# Residue replacements in a minibinder against Penaeus arylalkylamine N-acetyltransferase 1

The target was arylalkylamine N-acetyltransferase 1 from Penaeus.

Target sequence: MADDSDFDFFVLTPSDFADATDIIAREFFTREPLTQGTHASNVQVRKGRVADDIRMCLEAGVSVGVRHRPTGELVGVRISFIKSRAGSSPPPQPANELEALFRVYDEVMKEVDVFEAQDVDKVLSMYMVGVHRDFGGRGLGRKLVERCMEKGVEKGCQLAVTCITNKYSGRIFEKLGYEVRHCLDLTSLGPEWGVDTSVMGENTTVRVMVKRLP

Starting binder sequence: MKTLEEYIEIAMETLRYLLEAIDDYDERIAILERRLEYSEDPEHREKLKKLLEEVKEEKRKSQ

Modelled complex:
Amino acid sequence: MADDSDFDFFVLTPSDFADATDIIAREFFTREPLTQGTHASNVQVRKGRVADDIRMCLEAGVSVGVRHRPTGELVGVRISFIKSRAGSSPPPQPANELEALFRVYDEVMKEVDVFEAQDVDKVLSMYMVGVHRDFGGRGLGRKLVERCMEKGVEKGCQLAVTCITNKYSGRIFEKLGYEVRHCLDLTSLGPEWGVDTSVMGENTTVRVMVKRLP
Amino acid sequence: MKTLEEYIEIAMETLRYLLEAIDDYDERIAILERRLEYSEDPEHREKLKKLLEEVKEEKRKSQ
Repeated sequence: MADDSDFDFFVLTPSDFADATDIIAREFFTREPLTQGTHASNVQVRKGRVADDIRMCLEAGVSVGVRHRPTGELVGVRISFIKSRAGSSPPPQPANELEALFRVYDEVMKEVDVFEAQDVDKVLSMYMVGVHRDFGGRGLGRKLVERCMEKGVEKGCQLAVTCITNKYSGRIFEKLGYEVRHCLDLTSLGPEWGVDTSVMGENTTVRVMVKRLP
Repeated sequence: MKTLEEYIEIAMETLRYLLEAIDDYDERIAILERRLEYSEDPEHREKLKKLLEEVKEEKRKSQ
């Protein structure tokens, strides 16, 4: 468990964009299995689709960061956004090295229509997470999820949704009471999907997990 | 567990790599000023102030 005196959790704002994108680039895109399997680990996060998504999430006010108080360093982020039943159109598919990555995420989410199946109007979508590798093993990832859930509730979200690509994250969400709604076996995809499971180790599934919020 | 001095060195190294990825001097300055807003350790603050002055001088020379 993180020592509360050393770590401050706070809502990210657009002024945090540079620091948040740096953590996501270094800790998410270099380590995330599906990103490895779609050969997207070297994508430039500061511009293009990922940057646009991060800006949108920061503007929504439901993304949370953690600062190491003694150094003032932002050492972890949970990037999240709100989906509404009457919301805007889906973002366009990237026409670059991110195409396969986002196509898989979009396909997995198509199988879980949370608005109809759960009869909700507003959903907290937990998108990306990054924790500085020298600060791992302290429960920061779990605390970030908990704080994002609190902000989602404050904003009227009725359900939380996340895509899980590794076993460690899966255990965090399981212990927080999330349920699996869909599991895609990436090894079952045809070659046209552009997913190379041989570089993904044992993390060859994507799970959609959900939890009703109070 | 790392000491505070070790965490300060990690923080300074991370910051230098971040700033190298950014071309805009005003953005670099804003990042450094935000770090100084939250940094409490006197040695860490001195390192940040020195780096901030270096970036401000580079900006002046580029104009």

All structures and effects on binding were computed rather than measured.

## 1. Candidate T14A

Replacement T14A weakened predicted binding relative to the starting design, the first baseline. In binder helix 1, Thr14 had lightly touched target Asp22, Arg26, Glu73 and His132, whereas alanine reached only Arg26. Threonine's greater size and hydroxyl group may have suited this polar patch, and it was retained.

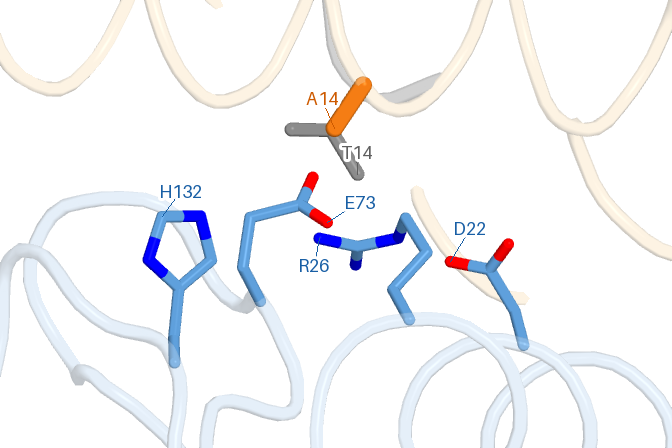
T14A is shown near target Asp22, Arg26, Glu73 and His132, with the old side chain gray, the new one orange and target residues blue. Throughout, dashed lines are the polar contacts of just the one model drawn; some don't hold up in repeat predictions, and the text doesn't count them.

## 2. Candidate T14H, L18N, S39Y

Together, T14H, L18N and S39Y probably left the binder holding the target far less tightly, and no reliable pose emerged. In the baseline, Leu18 of helix 1 had rested against target Asp22, while Thr14 and loop residue Ser39 made only glancing contacts. Larger rings at 14 and 39 may have crowded the interface, but no replacement could be singled out.

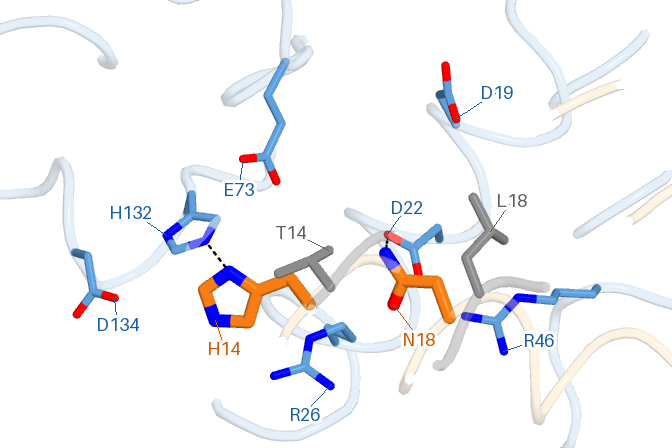
L18N and T14H are shown near target Asp19, Asp22, Arg26, Glu73 and His132.

## 3. Candidate K2N, L4F, R35K

With K2N, L4F and R35K, predicted affinity fell far below the baseline, and the binder could not be placed with confidence. Lys2 had lain against target Asp134 and Leu4 against target Pro70, while Arg35 in helix 2 formed salt bridges with target Asp19 and Glu73. Lysine preserved the charge at 35 but lacked arginine's broad hydrogen-bonding group, one possible cause among several.

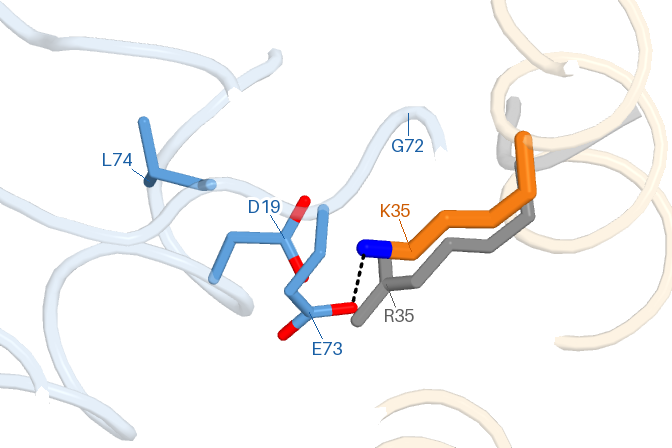
R35K is shown beside target Asp19, Gly72, Glu73 and Leu74.

## 4. Candidate S39A

Versus the baseline, the S39A variant was predicted to be the stronger binder. Both serine and alanine at this loop position merely grazed target Thr71, and binder His44 lost its hydrogen bond to the Thr71 backbone, so the contacts did not explain the gain. S39A was carried forward.

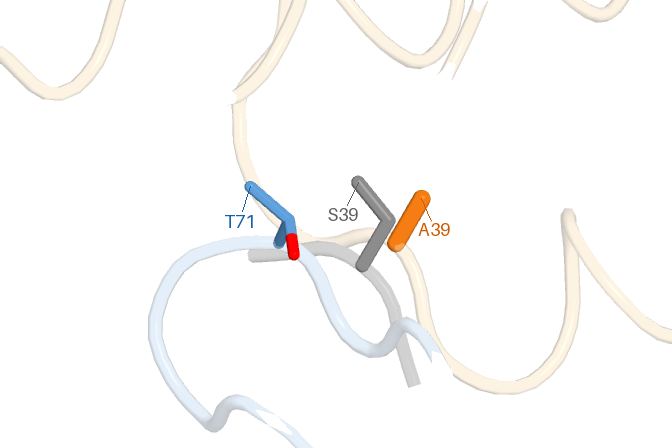
S39A is shown beside target Thr71.

## 5. Candidate Y7S, I31L, R35Y

Y7S, I31L and R35Y likely made the binder much looser than the baseline, leaving no dependable pose. Tyr7 in helix 1 had packed against target His68 and Phe135 and hydrogen-bonded to target Arg138, a span too long for serine. Ile31 had contacted target Ala18, and tyrosine at 35 could not reproduce arginine's salt bridges. The effects were not separable, and the baseline stood.

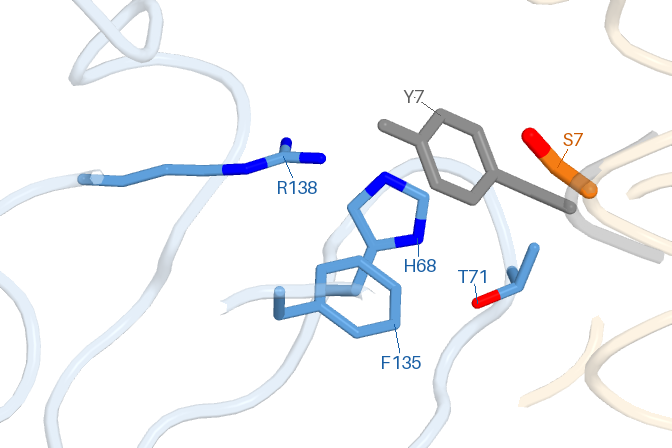
Y7S, laid onto the earlier design's pose, is shown with target His68, Thr71, Phe135 and Arg138.

## 6. Candidate E37K, D41S, S62A

The combination of E37K, D41S and S62A greatly improved predicted binding and became the baseline. Positions 37 and 62 had no lasting target contact before or after. Loop residue Asp41 had none either, but Ser41 packed against target Pro70 and formed a backbone-to-backbone hydrogen bond with it.

Binder Ala11 and Ala39 settled against target Thr71, and Lys2 against target Asp134. Meanwhile, Ala11 lost its packing and Arg35 its salt bridge with target Glu73, and Tyr38 left target Gly72. A small neutral residue at 41 may have let the loop approach more closely, and the reduced negative charge may have suited an acidic surface, but no replacement was tested alone.

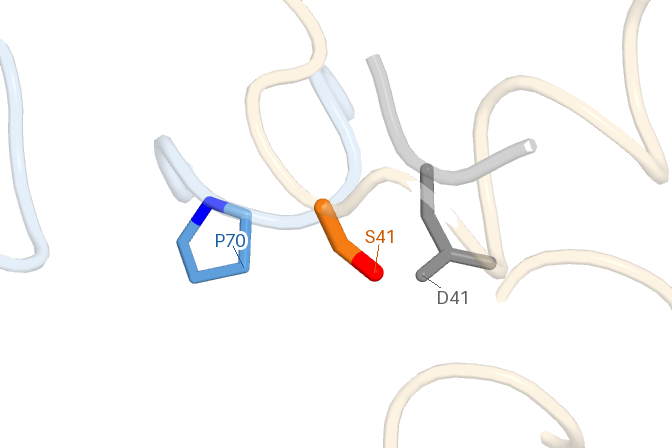
D41S is shown beside target Pro70.

## 7. Candidate L18I, I22R, E40P

L18I, I22R and E40P probably left the binder gripping the target less tightly, and the pose shifted. Ile18 kept leucine's contact with target Asp22. Binder Arg22, replacing a loop isoleucine that had brushed target Ala18, formed a salt bridge with target Asp22 but sat near the like-charged target Arg46.

Loop residue Glu40 had made backbone hydrogen bonds with target Arg69 and Pro70 and a salt bridge with Arg69. Proline, lacking both charge and a backbone NH, only packed against target Pro70 and Thr71. These losses plausibly contributed, and the replacements were dropped.

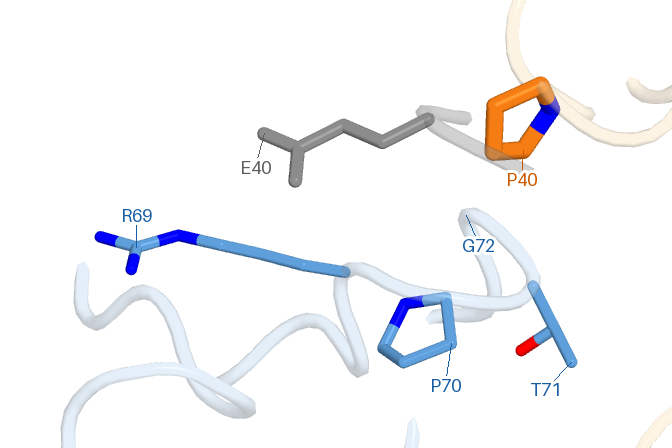
E40P is shown with target Arg69, Pro70, Thr71 and Gly72.

## 8. Candidate E43K

For variant E43K, predicted affinity roughly matched the baseline. Neither side chain at this helix 3 position made lasting contact with the target, which probably explained why the charge reversal was tolerated. Glu43 was kept.

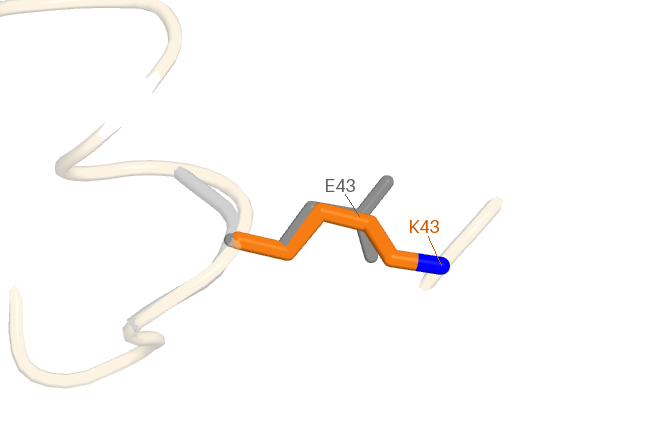
E43K is shown with no target residue close enough to be drawn.

## 9. Candidate R35Q

Compared with the baseline, R35Q was probably a much weaker binder, and it had no trustworthy pose. Arg35 had formed a salt bridge with target Asp19. Glutamine could offer hydrogen bonds but was shorter and neutral, so this isolated replacement suggested that polarity alone was insufficient.

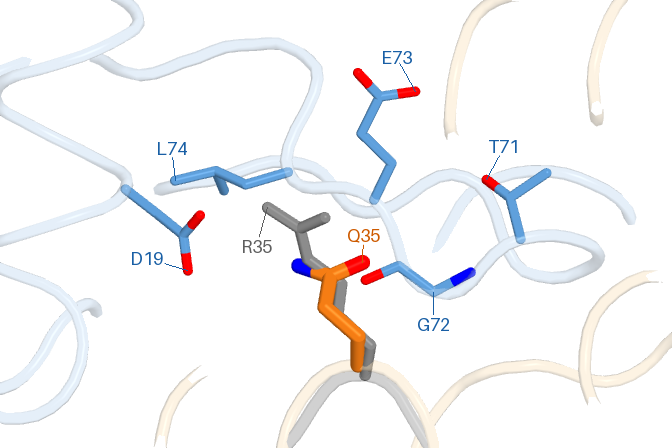
R35Q, laid onto the earlier design's pose, is shown with target Asp19, Thr71, Gly72, Glu73 and Leu74.

## 10. Candidate R35I

R35I likely made binding far looser than in the baseline, again without a reliable pose. A short, branched hydrocarbon could not pair with the carboxylate of target Asp19. Like R35Q, it pointed to a need for arginine's reach and charge, and Arg35 stayed.

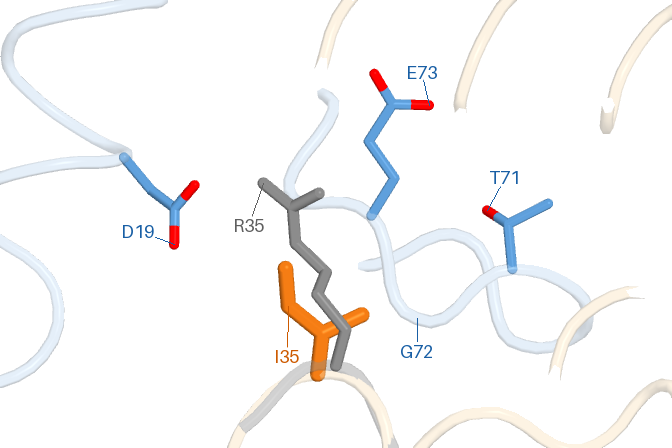
R35I, laid onto the earlier design's pose, is shown with target Asp19, Thr71, Gly72 and Glu73.

## 11. Candidate L18N, R35Q, Y38F

The set L18N, R35Q and Y38F sharply weakened predicted binding, and the binder's placement was uncertain. Leu18 had packed against target Asp22, and Tyr38 in helix 2 against target Arg67. Because R35Q alone had produced a similar result, the candidate said little about asparagine at 18 or the loss of the hydroxyl at 38.

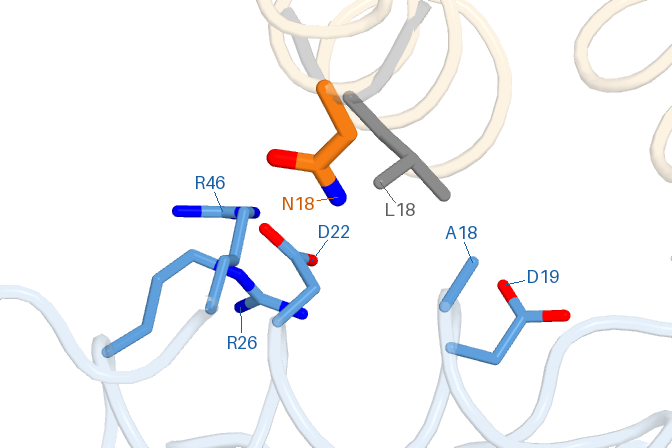
L18N, laid onto the earlier design's pose, is shown with target Ala18, Asp19, Asp22, Arg26 and Arg46.

## 12. Candidate Y7I, L18F, R34F

Y7I, L18F and R34F probably left the binder much less tightly bound, with no convincing pose. Isoleucine lacked the ring and hydroxyl with which Tyr7 had engaged target His68, Asp134, Phe135 and Arg138. The phenylalanines added bulk beside target Asp22 and removed the salt bridge from Arg34, in helix 2, to target Asp16. Relieving Arg34's proximity to the positive target Arg67 evidently did not compensate, and the baseline was unchanged.

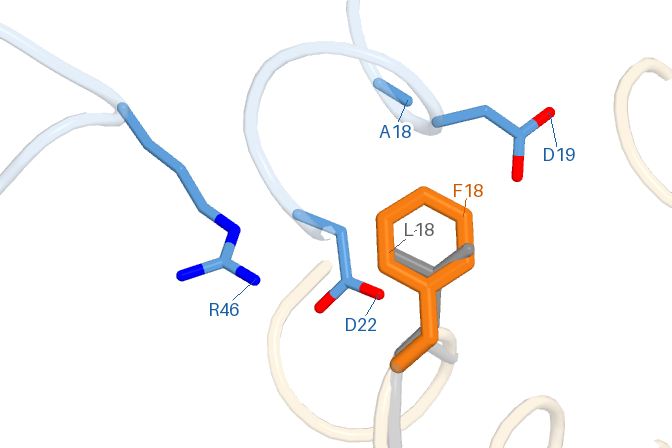
L18F, laid onto the earlier design's pose, is shown with target Ala18, Asp19, Asp22 and Arg46.

## 13. Candidate L18Q, I31A, R34Q

With L18Q, I31A and R34Q, computed affinity dropped far below the baseline. Gln18 still packed against target Asp22 and added a hydrogen bond to target Asp19. However, Ala31 no longer reached target Ala18, and Gln34 gave up the salt bridge to target Asp16 for faint contacts. Binder Lys2 also lost its salt bridge with target Asp134. These losses apparently outweighed the new polar contacts, including a restored salt bridge from binder Arg35 to target Glu73.

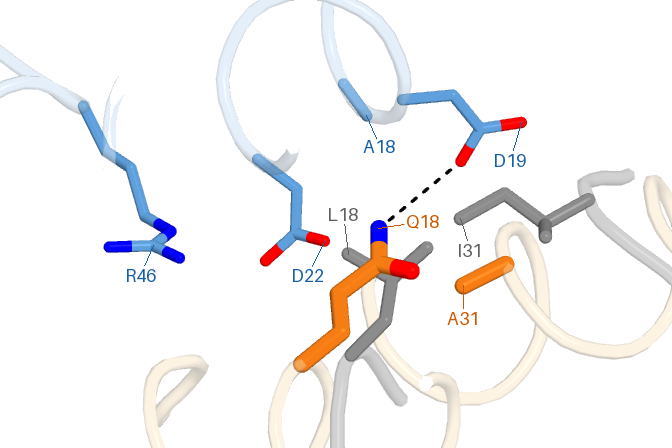
L18Q and I31A are shown with target Ala18, Asp19, Asp22 and Arg46.

## 14. Candidate Y7Q, A39W, H44S

Against the baseline, the Y7Q, A39W and H44S variant was probably a far weaker binder, and no pose was well supported. Ala39 and helix 3 residue His44 had both lain against target Thr71, with His44 again hydrogen-bonded to its backbone. Tryptophan may have been too large there and serine too short, while glutamine removed the aromatic ring at 7. Any of these could have been responsible, and none was kept.

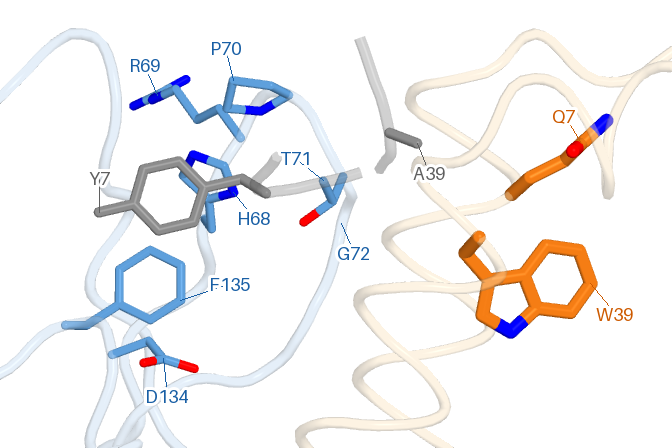
Y7Q and A39W, laid onto the earlier design's pose, are shown with target His68, Pro70, Thr71, Asp134 and Phe135.

## 15. Candidate M1H, A11V, L15I

M1H, A11V and L15I likely made the binder tighter than the baseline, and all were carried forward. Met1 and Leu15 had lacked stable target contacts, whereas His1 packed against target Arg138 and Ile15 lightly touched target Glu73. In helix 1, Val11 extended alanine's contact with target Thr71 to Glu73 and Phe135, suggesting that it filled spare room, although its contribution was not isolated.

Binder Thr14 gained a hydrogen bond to target His132, and Arg34 a salt bridge with target Asp19. Lys2 exchanged its packing and salt bridge with target Asp134 for a hydrogen bond to that residue's backbone, and Ile31 lost its packing on target Ala18.

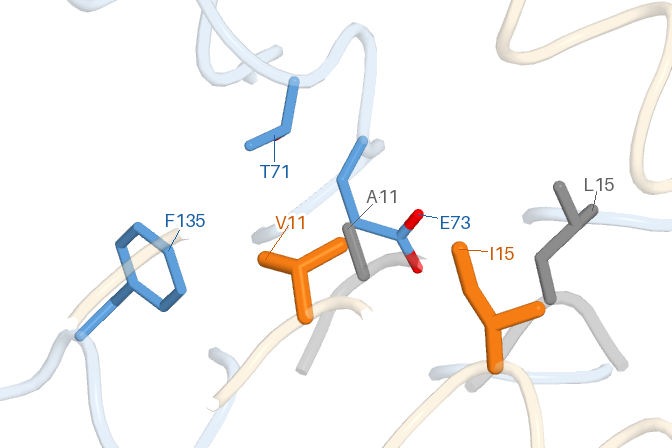
A11V and L15I are shown with target Thr71, Glu73 and Phe135.

## 16. Candidate E40W

Replacement E40W greatly weakened predicted binding relative to the new baseline. Tryptophan kept the backbone hydrogen bonds with target Arg69 and Pro70 and packed against both, but the salt bridge with Arg69 disappeared. Binder Lys2 also lost its hydrogen bond to target Asp134. As with Pro40, packing seemed a poor substitute for the negative charge, and Glu40 was retained.

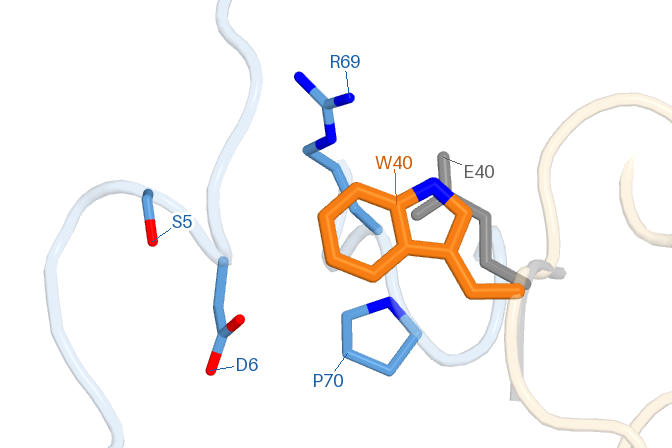
E40W is shown with target Ser5, Asp6, Arg69 and Pro70.

## 17. Candidate H1Q, R34M, R35Y

H1Q, R34M and R35Y probably left the binder holding the target much less tightly, and no credible pose was found. His1 had rested on target Arg138. Arg34 and Arg35 had both paired with target Asp19, and Arg35 also with target Glu73. Removing their charges was the likeliest cause, consistent with the single replacements at 35, and the baseline stood.

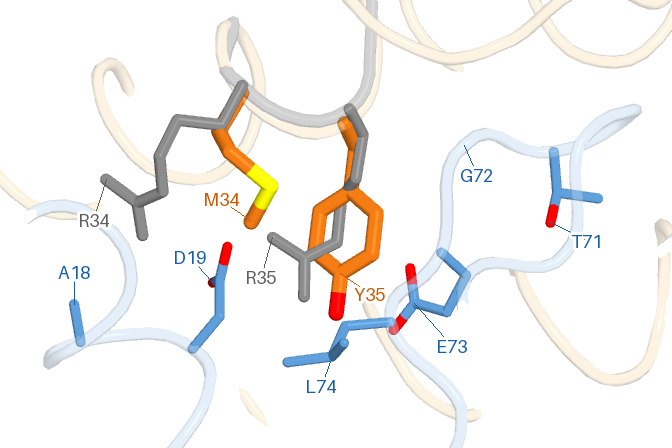
R35Y and R34M, laid onto the earlier design's pose, are shown with target Ala18, Asp19, Thr71, Gly72, Glu73 and Leu74.

## Final design and target preferences

Candidate 15 was the best design overall, carrying M1H, A11V, L15I, E37K, S39A, D41S and S62A. It was predicted to bind far better than the starting design, with a confidently modelled interface.

Final binder sequence: HKTLEEYIEIVMETIRYLLEAIDDYDERIAILERRLKYAESPEHREKLKKLLEEVKEEKRKAQ

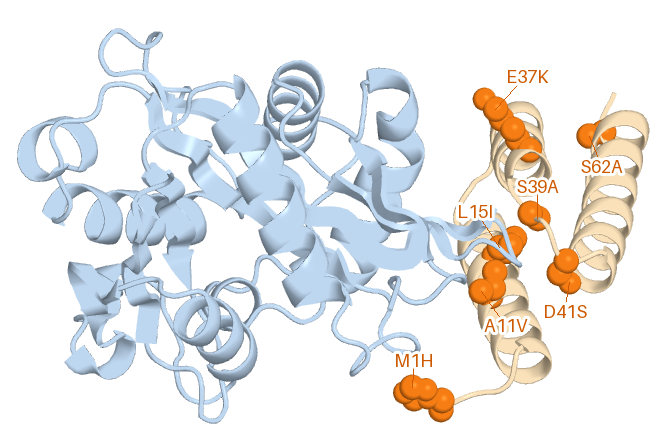
The whole final complex is shown with the target pale blue, the binder pale orange and side chains that differ from the start as orange spheres.

The predictions favored complementary charges, most clearly binder Arg35 facing target Asp19 and Glu73, and binder Glu40 facing target Arg69. Arg34 also paired with target Asp19, and Glu27 with target Arg46, although Arg34 was changed only in combinations and Glu27 never.

Against target Pro70 and Thr71, the predictions favored a close-fitting binder loop with small residues, Ala39 and Ser41, and backbone hydrogen bonds from positions 40 and 41, supported by His44. On helix 1 they favored the small polar Thr14 near target His132. With evidence only from combined replacements, they also favored the aromatic, hydrogen-bonding Tyr7 against target His68, Phe135 and Arg138, the compact hydrophobic Val11 beside target Phe135, and Leu18 against target Asp22.

The predictions argued against neutral side chains at 35 or 40 and against alanine at 14. More tentatively, they disfavored bulky rings at 39, loss of the ring at 7 and loss of the charge at 34.